Designing a minibinder for a Vibrio UPF0319 protein

A phenylalanine, next to a leucine in a loop rich in glycine and serine, is the most distinctive residue of this binding site. The target is the UPF0319 protein FOF44_09330 from Vibrio, possibly a single domain of it, and the binder is a helical minibinder of 74 residues. Every structure and binding outcome here comes from prediction, with nothing measured.

Target sequence: MIRKFFISLGAISVFVSQLAYADLKVVIPNSIDLLVVNGLKPEVKSGGLFSSDSLILPDGENQIVFKFEPSVEDGDTMRKVYSDVIVAKINESNKELKFKLPEYEDLTQARKEIQHFTWSLVDDKEQDIVIKEDILDSKGVQLGRNFIEDVMDYNMRGGVAAITTGSVVAKSLPMNTQTKPDSENVSQLKAWYLKANEQERKDFQIWLIDQK

Starting binder: SADAKRRARRVGKLARLLLAEFRGEFSPEDRQMAVRQIMAYAAANPSLTDSELKEVIARFLKKFRRLRRRRRRR

Computed backbone of the complex, before any changes:
Amino acid sequence: MIRKFFISLGAISVFVSQLAYADLKVVIPNSIDLLVVNGLKPEVKSGGLFSSDSLILPDGENQIVFKFEPSVEDGDTMRKVYSDVIVAKINESNKELKFKLPEYEDLTQARKEIQHFTWSLVDDKEQDIVIKEDILDSKGVQLGRNFIEDVMDYNMRGGVAAITTGSVVAKSLPMNTQTKPDSENVSQLKAWYLKANEQERKDFQIWLIDQK
Amino acid sequence: SADAKRRARRVGKLARLLLAEFRGEFSPEDRQMAVRQIMAYAAANPSLTDSELKEVIARFLKKFRRLRRRRRRR
């Protein structure tokens, strides 16, 4: 076959396949409102008008933060109900995952059950993956609150779904940073600074002024 | 067939229910266009359940709204 492309020269194709990320893909239904991904603002890949959105993640450990907000029939109208904010940690590679979510028959059932809803992520064989999850404090998520700051605090407290900010932030940084790649030491400094509280950051900045 | 006609009626009702969440955001022409596209999509995809269609229709309406807003502002 001429599309064989002289397979003896196919070493380039092998390298291209190796460079094509063995990514983790999560299909995002309309009822899921993504709030934070790996400590950053979510970026979803949008398809056509009828296609599901998808979230592309690096292989390995990832943290997603979301609400479940299904629309439920109420007579001749549709009404949304809202879960607590879920923080979830997963550790998977080279897979497509889908949400498995409850369906509610009426608004009364939905309002009663939404605050302790069961959910999972399944692979292409419909098998549940291992998830570590927690509830993010919803008291601070009213208008004017910053979910990224709430997740940063959660990670510093070391909850069951916490991630190590420096390691995951480095993996999740967008390619469009137009700066030089950080050295290993600069990356670690940035990670510790982001982990520090407000007073620790001030103390470090004061010390930094006196350094050359 | 009778089953296909019943499904089409359920899809049409679902589309109108979900469109009601967008009250005032679509012109009558855009609303009719959206229903037409939804009905055509559902007919082309007979294996989709009502639950799957609900998710697809909701996503379509959000994306269609965004597309139609940009045209009106420009």
């Amino acid at each position: 076959m001429i599309r064989k492309f002289f397979i003896s020269l196919g070493a380039i194709s092998v390298f291209v396949s190796q460079l094509a990320y063995a990514d983790l893909k999560v299909v995002i239904p309309n009822s899921i409102d993504l709030l934070v991904v790996n400590g950053l603002k979510p970026e979803v890949k949008s398809g056509g008008l009828f296609s599901s959105d998808s979230l592309i993640l690096p292989d390995g450990e990832n943290q997603i933060v979301f609400k479940f907000e299904p629309s439920v029939e109420d007579g001749d109208t549709m009404r949304k109900v809202y879960s607590d904010v879920i923080v979830a940690k997963i550790n998977e590679s080279n897979k497509e995952l889908k949400f498995k979510l409850p369906e509610y028959e009426d608004l009364t059932q939905a309002r009663k059950e939404i605050q302790h809803f069961t959910w999972s992520l399944v692979d292409d064989k419909e098998q549940d993956i291992v998830i570590k999850e927690d509830i993010l404090d919803s008291k601070g998520v009213q208008l004017g609150r910053n979910f990224i700051e709430d997740v940063m605090d959660y990670n510093m407290r070391g909850g069951v779904a916490a991630i190590t900010t420096g390691s995951v932030v480095a993996k999740s940084l967008p390619m469009n940073t137009q700066t030089k790649p950080d050295s290993e030491n600069v990356s670690q400094l940035k990670a510790w600074y982001l982990k520090a509280n407000e007073q620790e950051r001030k103390d470090f900045q004061i010390w930094l002024i006196d350094q050359k | 067939s009778a089953d296909a006609k019943r499904r089409a009626r359920r899809v049409g009702k679902l589309a109108r229910l979900l469109l009601a969440e967008f009250r005032g955001e679509f012109s009558p022409e855009d609303r009719q266009m959206a229903v037409r596209q939804i009905m055509a999509y559902a007919a082309a995809n007979p294996s989709l359940t009502d639950s799957e269609l609900k998710e697809v229709i909701a996503r379509f309406l959000k994306k269609f709204r965004r597309l139609r807003r940009r045209r009106r502002r420009r």

That phenylalanine is the target's Phe50, which faces helices 2 and 3 of the binder. Helix 3 also runs past the target loop holding Asn30, while helix 1 meets the stretch from Ser71 to Met78. Each mutant is made from the template, meaning the best design so far, and is compared with it. All mutations are in the binder.

1. Q: What does Ala58→Ser do in helix 3? A: The modelled interaction is about as strong as before. Alanine rests against the target's Asn30, and so does serine. The added hydroxyl finds no hydrogen bond across the interface, which may be why it makes little difference. The template keeps Ala58.

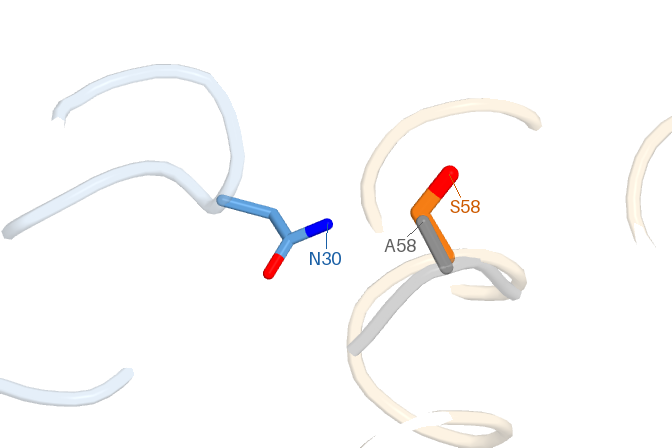
Ala58→Ser beside the target's Asn30, with the old side chain in gray, the new one in orange and target residues in blue. The close-ups each come from a single predicted structure, whose polar contacts are dashed; the description keeps to bonds found in a majority of the models.

2. Q: How does Leu17→Tyr + Tyr41→Gly fare? A: The pair is predicted to destabilize the complex greatly. Leu17, in helix 1, nestles against the target's Glu73, Asp76, Thr77 and Met78, while Tyr41, in helix 2, leans on its Phe50. The mutant cannot be placed reliably. Added bulk at one site or a missing ring at the other could be responsible, and neither mutation is kept.

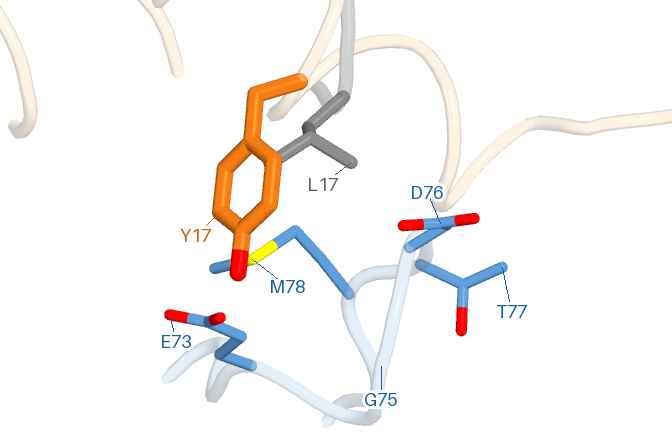
Leu17→Tyr with the target's Glu73, Asp76, Thr77 and Met78.

3. Q: What follows from Phe60→Asn + Lys62→Arg, both in helix 3? A: The modelled interaction gets much weaker, and the binder's position becomes uncertain. Phe60 covers the target's Leu49 and Phe50, a greasy surface that a small polar amide is unlikely to suit. Lys62 hydrogen-bonds to the target's Asn30 near its Lys80, and arginine preserves that pairing of like charges. The two effects cannot be separated, and the template stands.

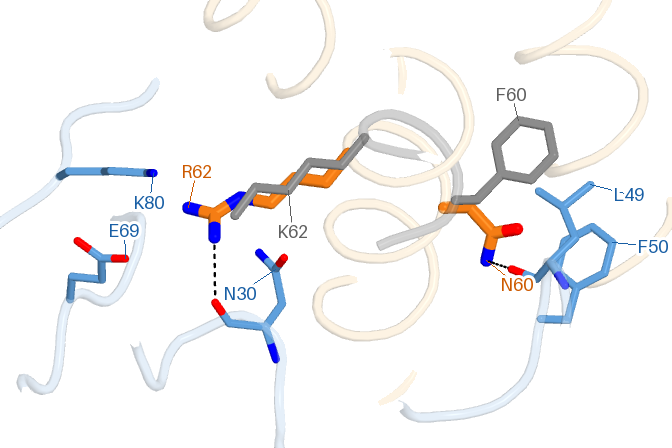
Phe60→Asn + Lys62→Arg with the target's Asn30, Leu49, Phe50 and Lys80.

4. Q: And Leu17→Tyr by itself? A: This single mutation is predicted to destabilize the complex severely. No dependable binding arrangement emerges, even with the binder's Tyr41 intact. Leucine fits closely against the target from Glu73 to Met78, and a long, rigid ring probably cannot reproduce that fit. Leu17 stays.

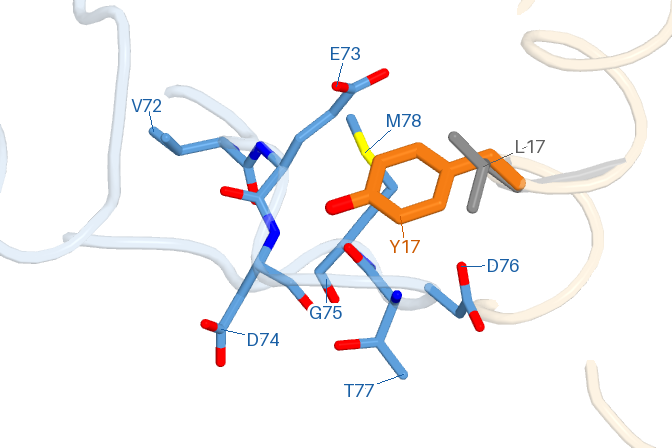
Leu17→Tyr, overlaid on the template's pose, with the target's Val72 through Met78.

5. Q: What happens with Leu18→Ile in helix 1 + Gln37→Val in helix 2? A: The modelled interaction gets weaker. Leu18 sits against the target's Met78, which isoleucine only grazes, although Val37 makes fuller contact with the target's Phe50 than glutamine does. Elsewhere, binder Ala58 slips off target Asn30, and binder Lys63 loses its hydrogen bond to target Ser46. These losses seem to outweigh the gain, and the mutant is dropped.

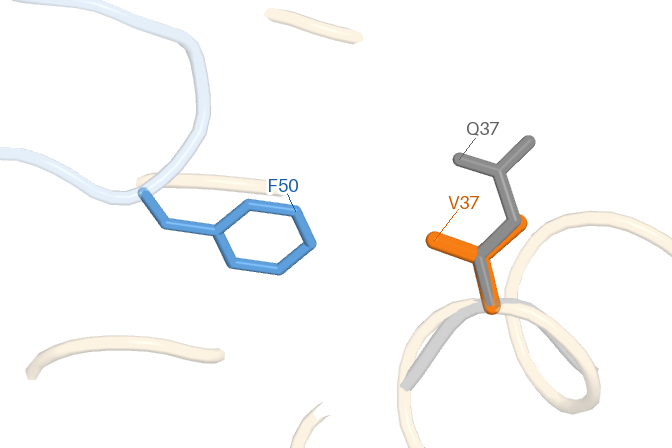
Gln37→Val beside the target's Phe50, with the old binder overlaid on the new pose.

6. Q: How about Leu17→Ile + Glu55→Gln? A: A large destabilization is predicted, with no trustworthy placement of the binder. Isoleucine branches closer to the backbone than leucine, which may spoil the fit beside the target's Met78. Glu55, in helix 3, hydrogen-bonds to the backbone of the target's Asn30 and Ser31, and glutamine removes the charge that strengthens such bonds. Either could matter, so both original residues remain.

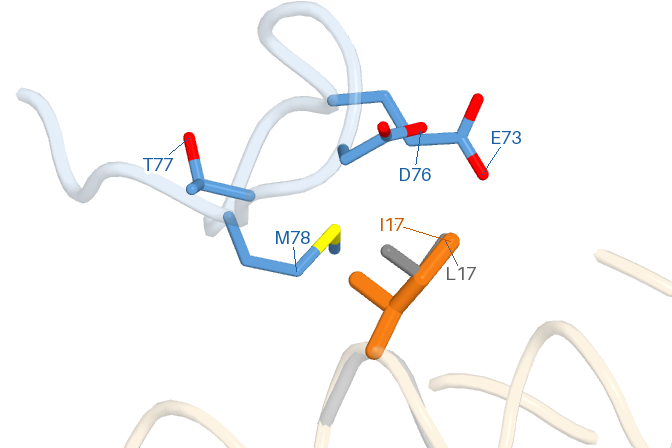
Leu17→Ile, overlaid on the template's pose, with the target's Glu73, Asp76, Thr77 and Met78.

7. Q: What comes of Glu55→Asp + Leu67→Glu in helix 3? A: The modelled interaction gets stronger. Asp55 gives up glutamate's hydrogen bonds to the target's Ser31, but keeps one to the Asn30 backbone and lies against both Pro29 and Asn30. Glu67 brushes the target's Leu49, where leucine has no steady contact. A shorter acid may suit the Asn30 loop, though neither mutation is tested alone. This mutant becomes the template.

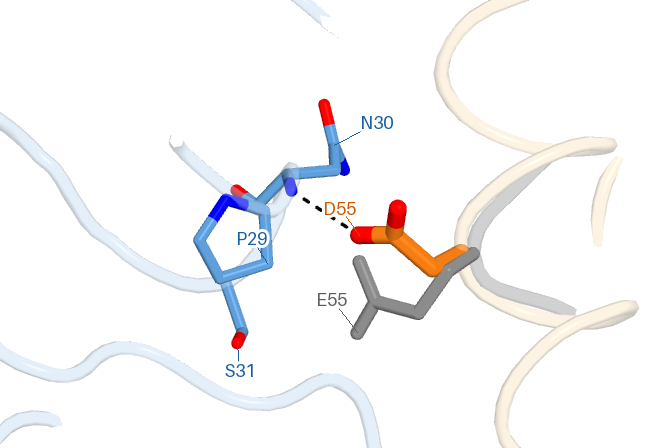
Glu55→Asp with the target's Pro29, Asn30 and Ser31.

8. Q: What is the effect of Lys54→Ile in helix 3? A: It is predicted to stabilize the complex. Lysine hydrogen-bonds to the backbone of the target's Ser71, whereas isoleucine meets its Met78, plausibly a better partner for a nonpolar side chain. The interface also adjusts: binder Arg10, Gln37 and Asp55 gain contacts with target Glu73, Phe50 and Ser31 respectively, while binder Glu21, Ser51 and Ala58 lose some of theirs. Ile54 joins the template.

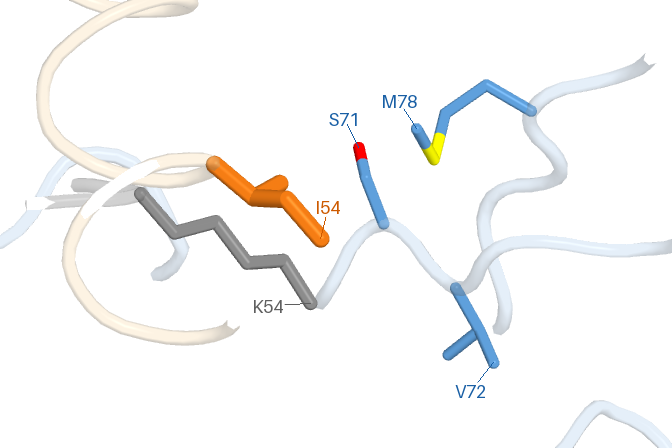
Lys54→Ile with the target's Ser71, Val72 and Met78.

9. Q: Where does Lys62→His + Lys63→Gln lead? A: The modelled interaction gets far weaker, and the prediction settles on no clear arrangement. Lys63, in helix 3, forms a salt bridge with the target's Asp53, lies along Leu49 and hydrogen-bonds to the Gly48 and Ser51 backbone. Shorter, neutral glutamine cannot do all of that, and His62 may miss lysine's bond to the target's Asn30. The blame cannot be divided, and both lysines stay.

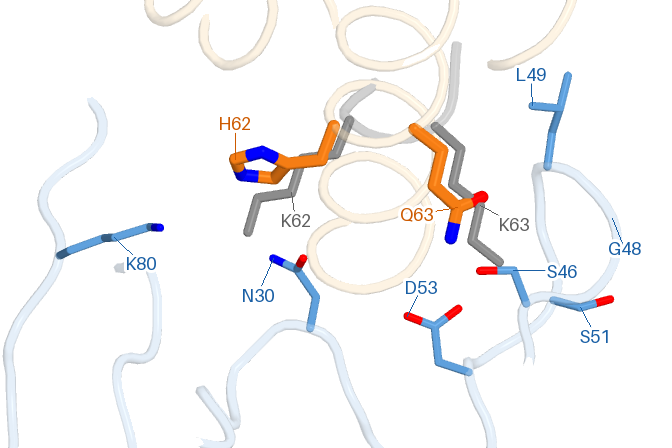
Lys62→His + Lys63→Gln, overlaid on the template's pose, with the target's Asn30, Gly48, Leu49, Ser51 and Asp53.

10. Q: What does Leu14→His in helix 1 + Glu67→Arg do? A: The pair is predicted to destabilize the complex. Old and new residues alike only skim the target, position 14 at Glu73 and Met78 and position 67 at Leu49. Binder Arg10 does lose its salt bridge to target Glu73, but the contacts otherwise explain little. The template is unchanged.

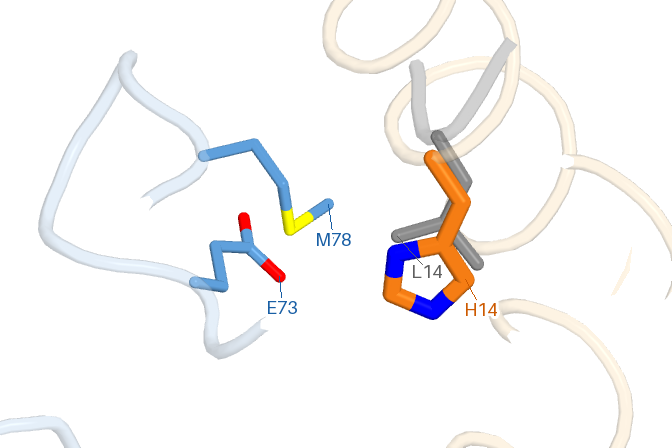
Leu14→His with the target's Glu73 and Met78.

11. Q: How does the complex respond to Glu21→Tyr in helix 1 + Arg59→Lys in helix 3? A: The modelled interaction gets much weaker. Tyr21 lies against the target's Met78 and hydrogen-bonds to its backbone, where glutamate hardly reaches. Arg59 contacts the target's Asn30, Ser51 and Ser52; lysine lets go of Ser51 but bonds to the Ile28 backbone. These contacts do not account for so large a drop, and the mutant is set aside.

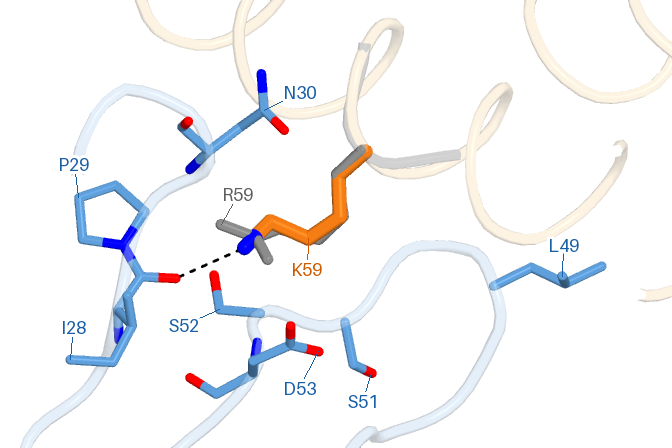
Arg59→Lys with the target's Ile28, Asn30, Ser51 and Ser52.

12. Q: What about Leu17→His? A: The prediction is a less stable complex. Histidine still touches the target's Asp76 and Met78 and adds a hydrogen bond to the Asp76 backbone, but it loses leucine's contacts with Glu73 and Thr77. Binder Leu14 moves against target Glu73, while binder Lys13 loses its salt bridge there. Leucine's shape appears to be worth more than the extra bond, so it remains.

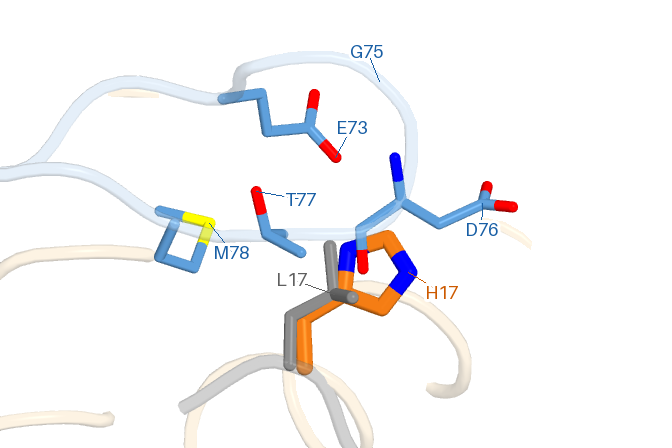
Leu17→His with the target's Glu73, Asp76, Thr77 and Met78.

13. Q: What results from Ile54→Arg + Arg59→Ala? A: The modelled interaction weakens sharply, leaving the binding geometry unresolved. Arg54 puts a charge where isoleucine meets the target's Met78, and alanine is probably too short to fill arginine's place among the target's Asn30, Ser51 and Ser52. Both are plausible causes, and neither mutation is carried forward.

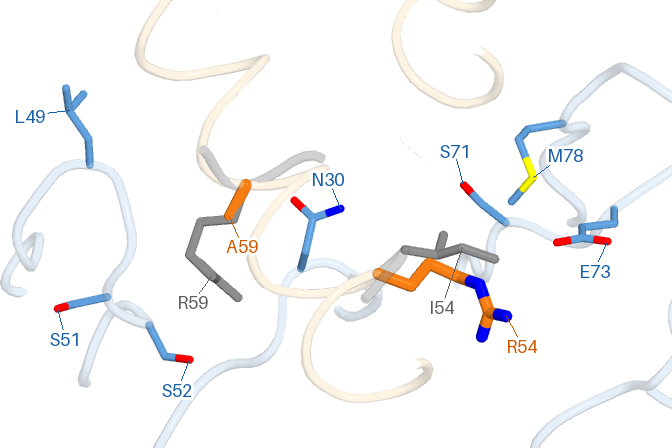
Ile54→Arg + Arg59→Ala with the target's Asn30, Ser51, Ser52, Ser71 and Met78.

14. Q: How does Tyr41→Ile turn out? A: It is predicted to destabilize the complex greatly. Tyrosine's ring rests on the target's Phe50, and with isoleucine the binder has no well-defined position. Since isoleucine is hydrophobic too, the result suggests that the reach or flat face of the ring matters. The template keeps Tyr41.

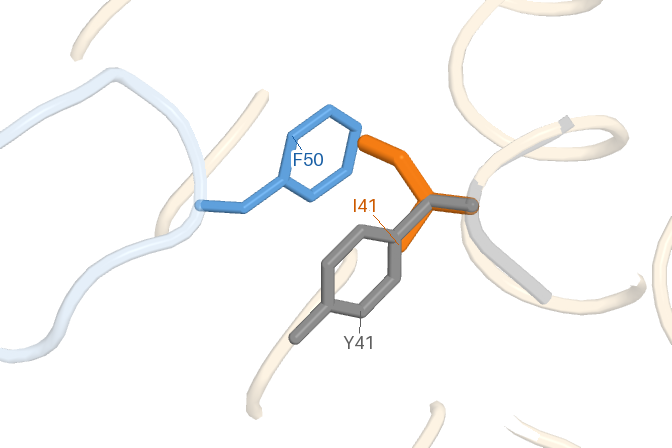
Tyr41→Ile, overlaid on the template's pose, beside the target's Phe50.

15. Q: What happens with Leu14→Glu? A: The modelled interaction gets far weaker, and the docking becomes unreliable. Leu14 makes only glancing contact with the target's Glu73 and Met78, so lost packing across the interface explains little. A nonpolar residue here may help seat helix 1, and an acid may also be repelled by Glu73. Leu14 is retained.

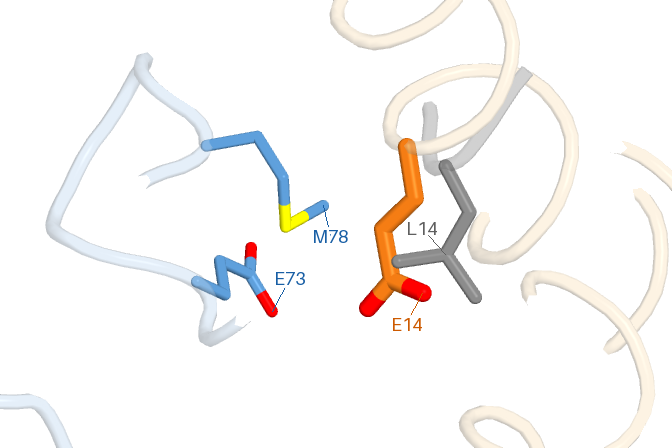
Leu14→Glu, overlaid on the template's pose, with the target's Glu73 and Met78.

16. Q: What does Met39→Leu in helix 2 + Arg59→Gln bring? A: Together they are predicted to stabilize the complex. Gln59 keeps arginine's contact with the target's Asn30 and trades its packing against the serines for hydrogen bonds to the backbone of target Leu49 and Ser51. Binder Lys63 gains a bond to the target's Gly47 backbone, though binder Glu52 nears the like-charged target Glu103. Position 39 has no steady target contact either way, making the glutamine the likelier contributor, but this is unproven. Both mutations enter the template.

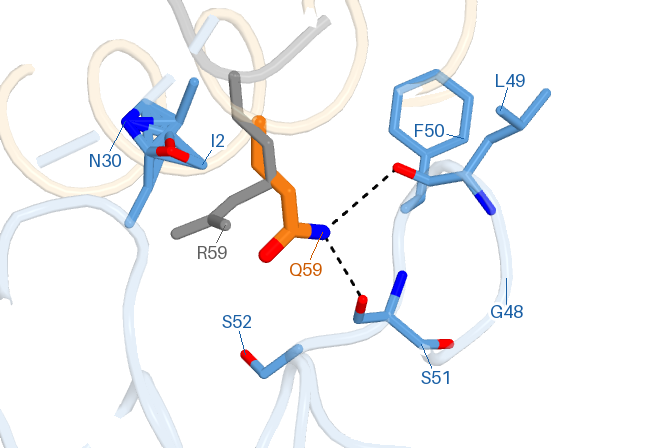
Arg59→Gln with the target's Asn30, Leu49, Phe50, Ser51 and Ser52.

17. Q: How does Leu14→Arg + Ala58→Ser compare? A: The modelled interaction gets weaker. Arg14 forms a salt bridge with the target's Glu73, but binder Arg10 and Leu17 lose their contacts with that residue, while binder Lys13 picks up a bond to the target's Gly75 backbone. Ser58 only brushes the target's Asn30 and Ser71. Because Ala58→Ser makes little difference on the starting design, suspicion falls on losing the leucine. The template stays as it is.

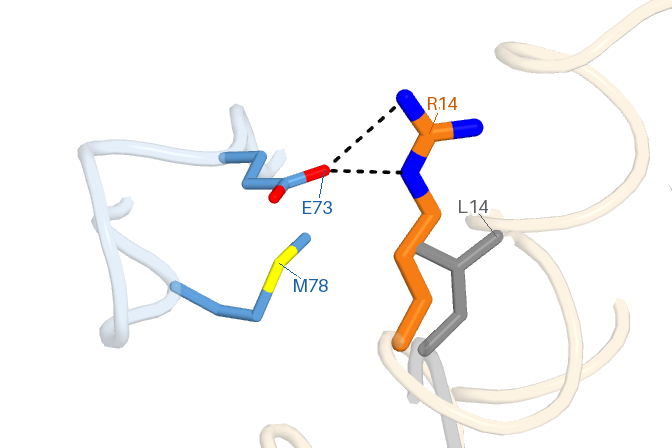
Leu14→Arg with the target's Glu73 and Met78.

18. Q: What is the outcome of Asp50→Lys + Ser51→Ala in helix 3? A: Predicted stability is essentially unchanged. Binder Asp50 has no steady partner, whereas Lys50 forms a salt bridge with the target's Glu73, and binder Arg10 loses its own. One bridge seems simply to replace another. Binder position 51 touches the target's Glu103 as either serine or alanine. The mutant is not adopted.

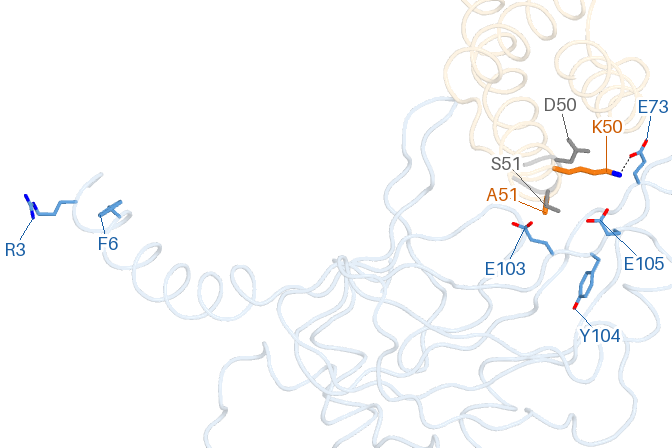
Asp50→Lys + Ser51→Ala with the target's Glu73, Glu103 and Tyr104.

The best design overall is mutant 16, which carries Met39→Leu + Lys54→Ile + Glu55→Asp + Arg59→Gln + Leu67→Glu. Its modelled interaction is far stronger than that of the starting binder, and its interface is predicted with confidence.

Final binder: SADAKRRARRVGKLARLLLAEFRGEFSPEDRQMAVRQILAYAAANPSLTDSELIDVIAQFLKKFRRERRRRRRR

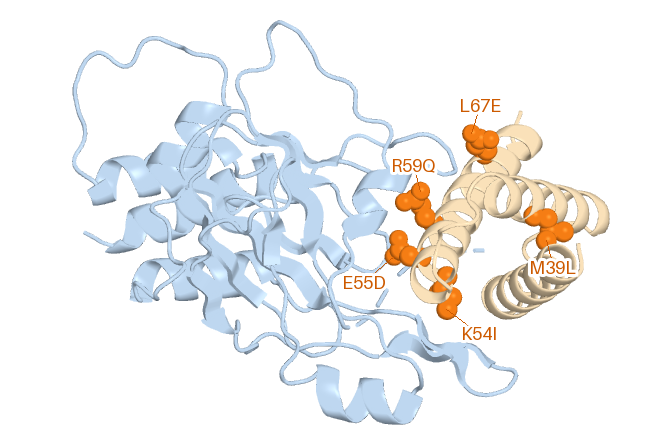
The whole final complex, with the target in pale blue, the binder in pale orange and side chains that differ from the start as orange spheres.

What does this target want from a binder? The predictions favor well-fitted nonpolar side chains on two patches. Around the target's Met78, these are the binder's Leu17, Leu18 and Ile54, with Leu14 at the edge. At the target's Phe50, they are an aromatic Tyr41 with Val56 and Phe60, the last also covering Leu49. Single mutations support the choices at 14, 17, 41 and 54, while the others rest on contacts or paired mutations.

On the target's loops, the predictions favor polar side chains that reach the backbone: binder Asp55 for Asn30 and Ser31, Gln59 for Leu49 and Ser51, and Lys63 for Gly47, Gly48 and Ser51, with a salt bridge to Asp53. Binder Lys62 adds a hydrogen bond to Asn30, while Arg10 and Lys13 answer the target's acidic Glu73.

The models argue against tyrosine or histidine at binder position 17, losing the ring at 41, and polar or charged replacements at 14. Further positive charges near the target's Glu73 bring no predicted gain in these mutants, where each new salt bridge comes at the cost of an existing one.